Designing a minibinder against a cyanobacterial cytosolic protein

The target is a cytosolic protein from Cyanobacteriota, or possibly one domain of it. The site is largely helical and mixes nonpolar side chains with charged ones.

Target sequence: MASPPESRPPRSQGHHPPQDHSHVHIHDPESQKRLLNRLSRIEGHIRGIKTMVEENRACPEVLVQVAAVRGALDKVARIILDEHLTECVARAANAGDIEMELAELKAALDQFL

Starting binder, 74 residues: VSALARMLSPEENMAVLNDYLDEIFYLFALLRRPSEGERERIRAEKERAKAEFMEAARGFFEVLNEEHRRRAAQ

This is the structural model for those sequences.
């Protein structure tokens, strides 16, 4: 992996660290359930959009709802990536293959972002 | 990059990574509604943030991996 260009100004790194007493795994049943619940809400939102189209609602009104679904999917993607990062960190701390973990992170970023 | 990772706690390193992810997602969302003439700048900023995230992640993972090896060698 090539180093990034350095044209952006440096960021301030003065964050107060959060408490981190545990690692959340993407296969954790509770985390999975919460993610599925978010997806279920999105599914219902999309069905609502279908109804709006069937009713011939105004295009701008429908597009507002489409944009909301898109934003909700972005939040789902962020949660998935956060869980994956947490797992990568845990594996790196336990003699994980750093190059494999970095390659997986890069692929995930490139796939969605 | 690795020098900063060595100076930070694991919690602080994670916060740095999360700050980059926040920026990447923000720039990603901006690309859906760029003003005319801004698209290439925003795309370039997003790619820079992704690269900086990867550098920070490498530093953090290297520190974690080295700490594991040091403990295992005792």

The binder meets this site with its second and third helices. Each design mutates the best binder so far, the incumbent. All structures and outcomes are computed predictions, untested by experiment.

Design 1. For the variant with E to K at position 12, predicted binding stays about the same. Neither side chain holds a steady target contact, which may be why reversing the charge matters little. The starting binder remains the incumbent.

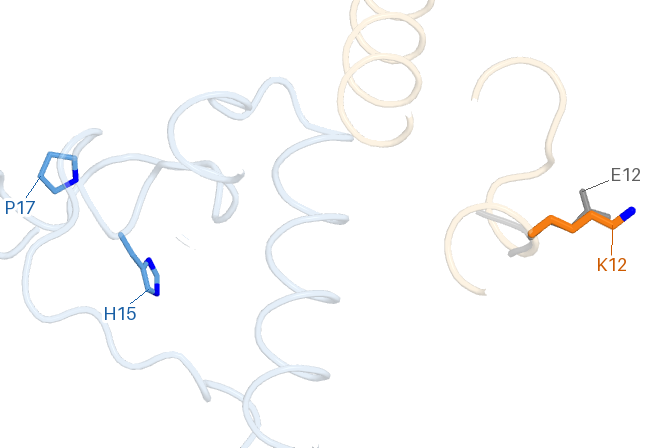
E to K at position 12 with target H15 and P17; close-ups show old side chains in gray, new ones in orange and target residues in blue. Only one of the repeated predictions is pictured each time, with dashes for its possible hydrogen bonds; some don't hold up in repeat predictions, and the text doesn't count them.

Design 2. Once F to H at position 28 and N to Q at position 65 are introduced, predicted binding tightens. Binder H28 trades packing against target F112 for a hydrogen bond to its backbone and still touches L113. The longer Q65 keeps the hydrogen bonds to the target backbone at A92 and G96 and adds packing against A92 and A95. Either mutation could be responsible; both are carried forward.

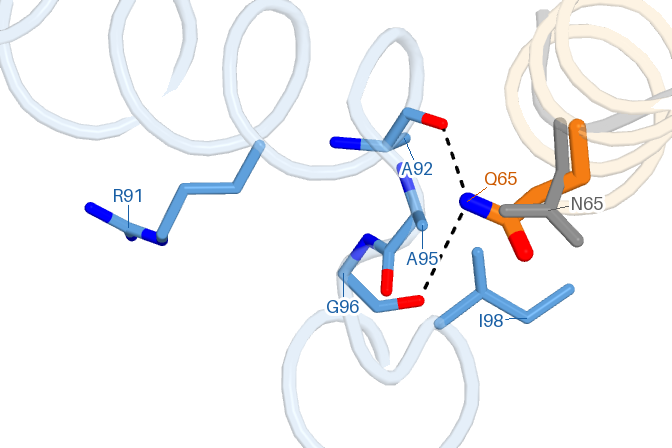
N to Q at position 65, with target A92, A95, G96 and I98.

Design 3. The thing to know about R to L at position 58 with F to I at position 61 is that the pair weakens the predicted interaction. Binder R58's salt bridge to target E99 disappears. Binder F61 nestles among target C88, V89, A92, I98, E101, L102 and L105, whereas the smaller isoleucine reaches only A92 and I98. Either loss could matter, and the incumbent stays.

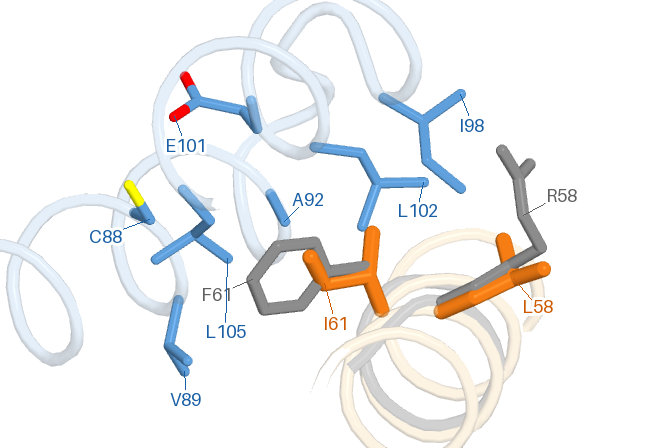
R to L at position 58 and F to I at position 61, with target A92, I98 and L102.

Design 4. With L to F at position 21, R to P at position 32 and F to Q at position 61, predicted binding deteriorates sharply. No reliable bound structure emerges, so explanations are tentative: phenylalanine may crowd target R78 and L81, proline may distort the second helix, and polar glutamine may suit F61's mostly nonpolar pocket poorly. All are dropped.

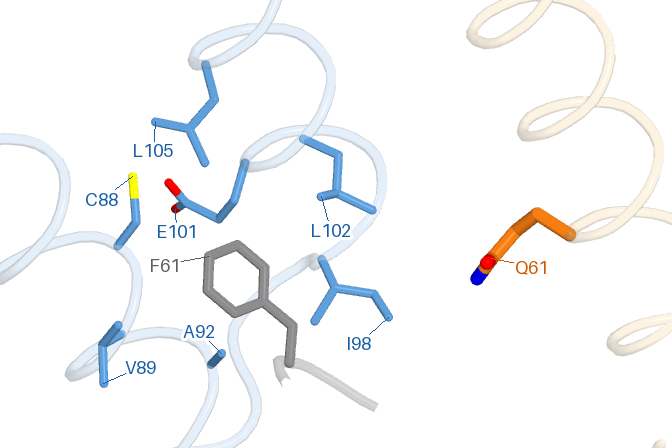
F to Q at position 61, laid onto the incumbent's pose, with target V89, I98 and L105.

Design 5. Once D to H at position 22 and A to E at position 57 are introduced, the binder is predicted to become far weaker. Its placement is uncertain. The mutations remove the aspartate that pairs with target R78 and may bury a charge beside target L102 and L105, which alanine only grazes. Neither is kept.

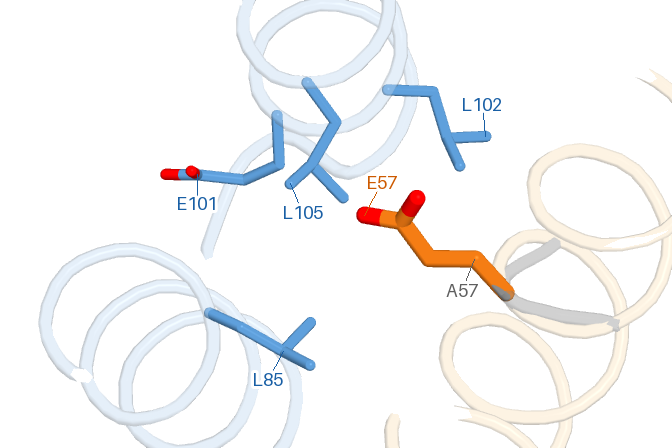
A to E at position 57, laid onto the incumbent's pose, with target L102 and L105.

Design 6. Combining K to T at position 50 with F to Y at position 61 leaves the modelled interaction about as strong. Threonine loses the salt bridge to target D110, while tyrosine retains target V89, A92, I98, E101 and L102. This suggests that the bridge is dispensable and that another aromatic ring can serve at 61. The incumbent stands.

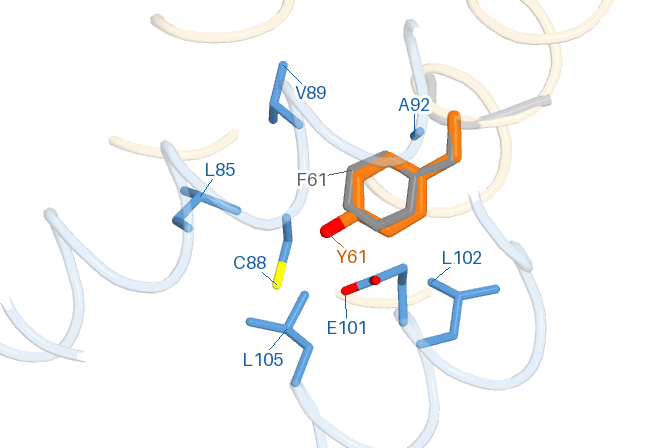
F to Y at position 61, with target V89, A92 and L102.

Design 7. For the variant with R to K at position 33, S to P at position 35 and A to L at position 49, predicted binding improves greatly. None of these positions steadily touches the target, before or after. Elsewhere, binder H28 gains packing against target F112 and binder E47 nears the like-charged target D110, which hardly explains the gain. Proline might stiffen the loop, or leucine stabilize the fold. All three are carried forward.

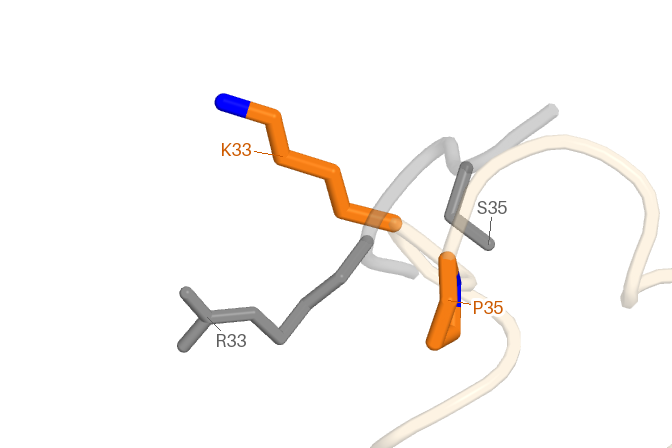
R to K at position 33 and S to P at position 35, with no target residue near enough to draw.

Design 8. Once L to F at position 17 and E to V at position 62 are introduced, predicted binding is neither tighter nor weaker. Phenylalanine rests against target L85 as leucine does, valine only brushes target I98, and a few contacts elsewhere lapse. The larger ring apparently adds little, and neither mutation is kept.

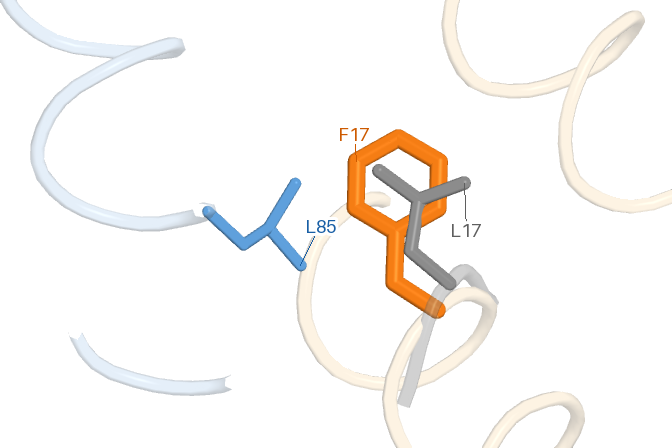
L to F at position 17, with target L85.

Design 9. Together, F to W at position 60, Q to E at position 65 and R to F at position 71 leave predicted affinity essentially alone. Tryptophan still covers target V89. Hydrogen bonds to the target backbone at A92, G96 and A93 vanish, as glutamate and phenylalanine lack side-chain donors. Those bonds may contribute little, or their loss may be offset. The incumbent stays.

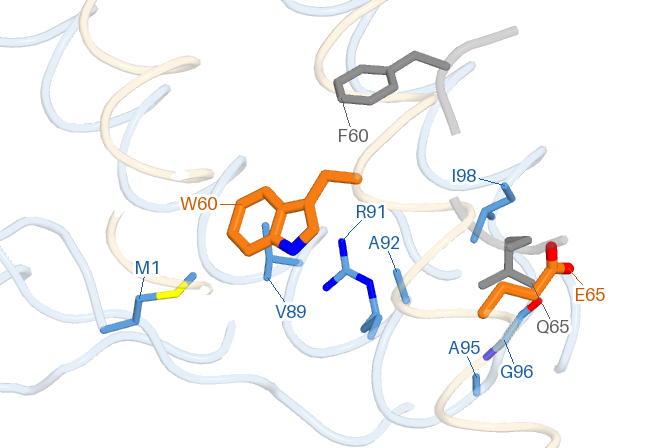
F to W at position 60 and Q to E at position 65, with target V89, A92 and G96.

Design 10. With M to Y at position 54, binding is expected to persist largely unchanged. Tyrosine keeps target K106 and L109 but loses L102 and L105, suggesting some latitude in how this patch is covered. Methionine is retained.

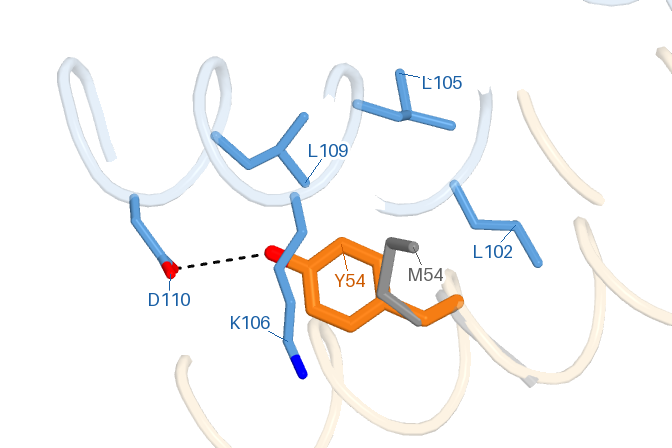
M to Y at position 54, with target L102, L105, K106 and L109.

Design 11. Once N to D at position 18, F to Y at position 25 and F to L at position 60 are introduced, predicted binding weakens. Aspartate puts a negative charge near target D82. Tyrosine hydrogen-bonds to the backbone of target R78 but loses packing against A77, L81 and F112, perhaps because its hydroxyl displaces the ring. Leucine scarcely reaches target V89. Any of these could contribute, and all are dropped.

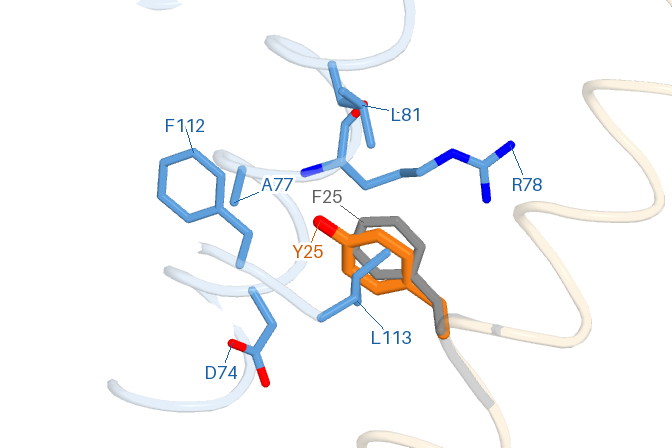
F to Y at position 25, with target A77, R78, L81 and F112.

Design 12. The thing to know about R to W at position 58 is that it leaves predicted affinity much as it is. Contact with target L102 survives, while the salt bridge to E99 goes. That bridge looks dispensable, making position 61 the likelier cause of the decline in design 3. Arginine stays.

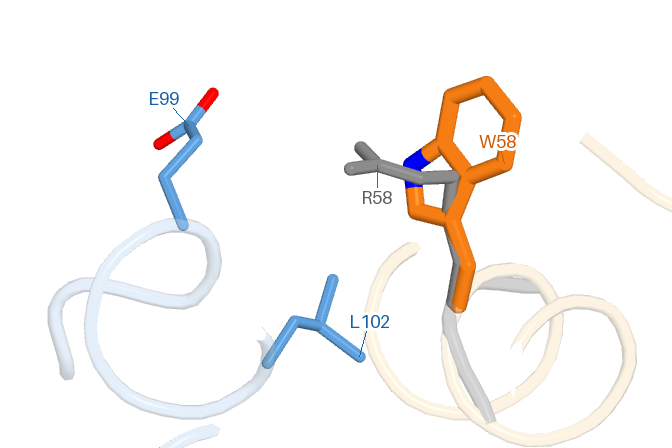
R to W at position 58, with target E99 and L102.

Design 13. For the variant with R to Y at position 32, predicted binding improves. Arginine forms a salt bridge with target D74 but sits beside the positive target R70. Tyrosine packs against both and hydrogen-bonds to D74, plausibly preserving a polar partnership while removing repulsion. This design becomes the incumbent.

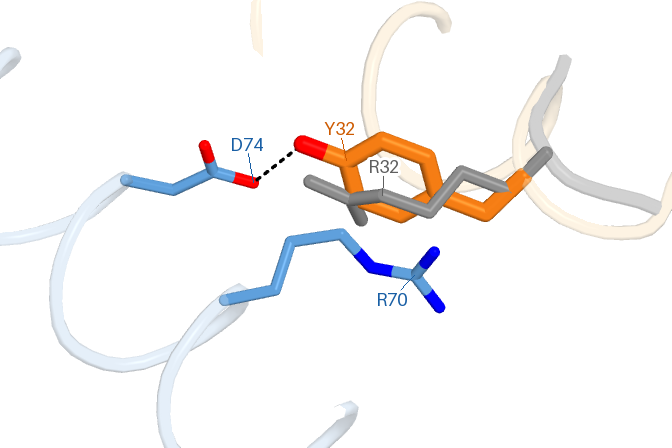
R to Y at position 32, with target R70 and D74.

Design 14. Once I to A at position 24, H to R at position 28 and Y to R at position 32 are introduced, modelled binding weakens. Alanine still touches target L113, with less surface to offer, and binder R28 gains a salt bridge to target D74. Binder R32 again faces target R70, undoing the previous mutation and probably explaining at least part of the decline. None is kept.

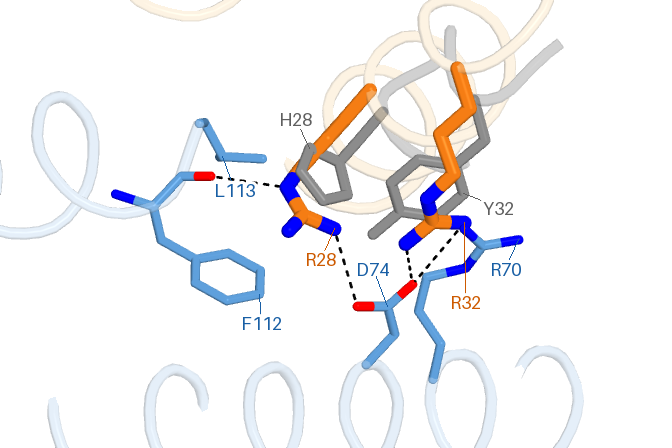
H to R at position 28 and Y to R at position 32, with target R70, D74 and F112.

Design 15. Mutating E to A at position 62 leaves the predicted interaction essentially alone. Both side chains merely graze target I98, so there seems little to lose. The incumbent stands.

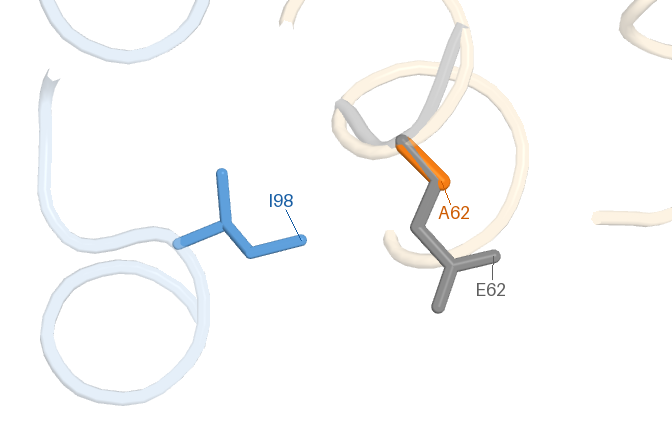
E to A at position 62, with target I98.

Design 16. With N to D at position 18, predicted binding holds roughly steady. Aspartate again approaches target D82, apparently at little cost, so the decline in design 11 more likely involves position 25 or 60. Asparagine is retained.

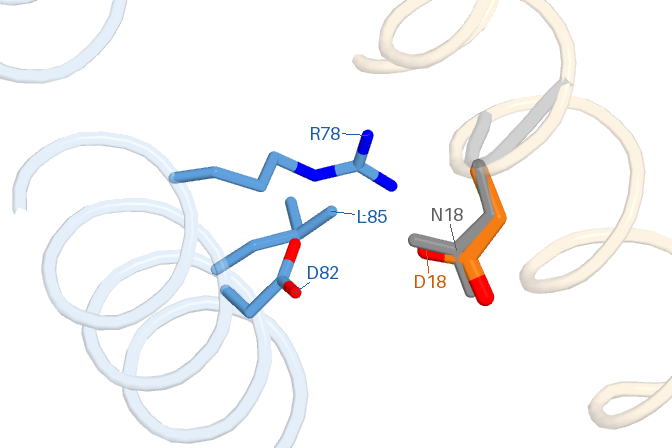
N to D at position 18, with target R78, D82 and L85.

Design 17. Once M to L at position 54 is introduced, the binder is predicted to be neither tighter nor weaker. Leucine loses target L102 but keeps L105, K106 and L109, seemingly an adequate nonpolar substitute. The incumbent stays.

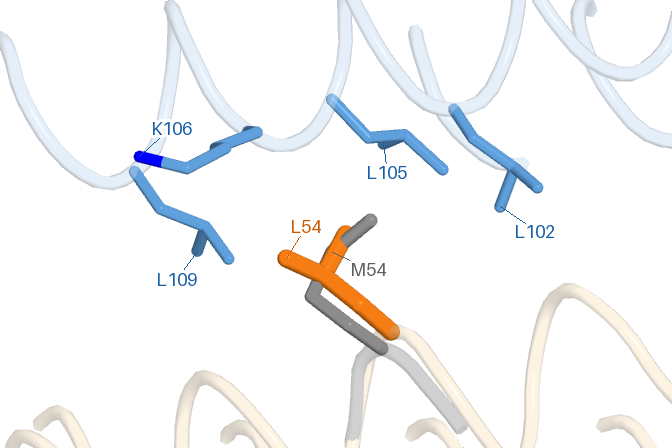
M to L at position 54, with target L102, L105, K106 and L109.

Design 18. The thing to know about F to V at position 53 is that it hardly alters predicted affinity. Phenylalanine lies against target L85, L105 and L109, whereas valine only skims L109. The contacts do not explain this tolerance, and the mutation is not kept.

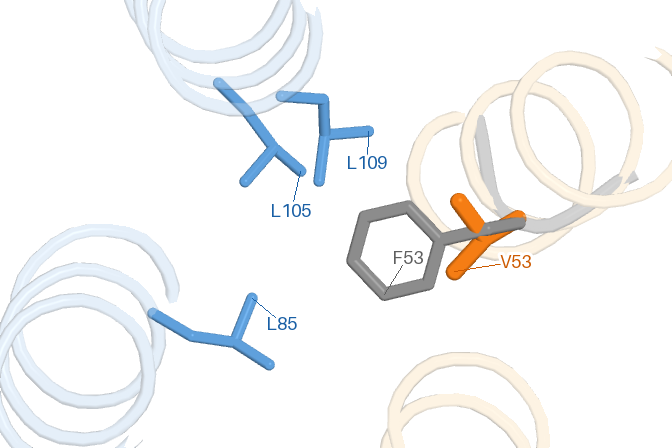
F to V at position 53, with target L85, L105 and L109.

The best binder is design 13, predicted to bind far better than the start: VSALARMLSPEENMAVLNDYLDEIFYLHALLYKPPEGERERIRAEKERLKAEFMEAARGFFEVLQEEHRRRAAQ

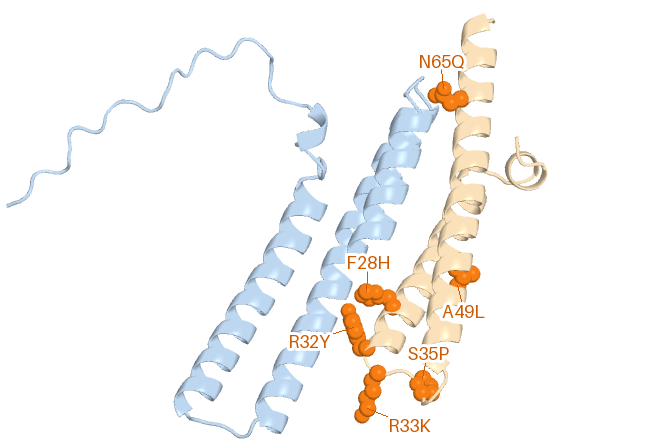
The final complex, with the target pale blue, the binder pale orange and side chains that differ from the start as orange spheres.

Against this target, the predictions favor an aromatic ring at binder position 61, among target V89, A92, I98 and L102, and probably phenylalanine at 25, against target A77, L81 and F112. The clearest single lesson is neutral, hydrogen-bonding tyrosine at 32, facing target R70 and D74. Binder H28 and Q65 are favored as a pair, and K33, P35 and L49 as a group despite lacking steady target contacts. Binder positions 53, 54, 58 and 62 tolerate change.

The predictions argue against arginine at binder position 32. Less certainly, because the mutations come in combinations, they discourage smaller nonaromatic residues at 60 or 61, a negative charge at 57, proline at 32, and losing binder D22's salt bridge to target R78.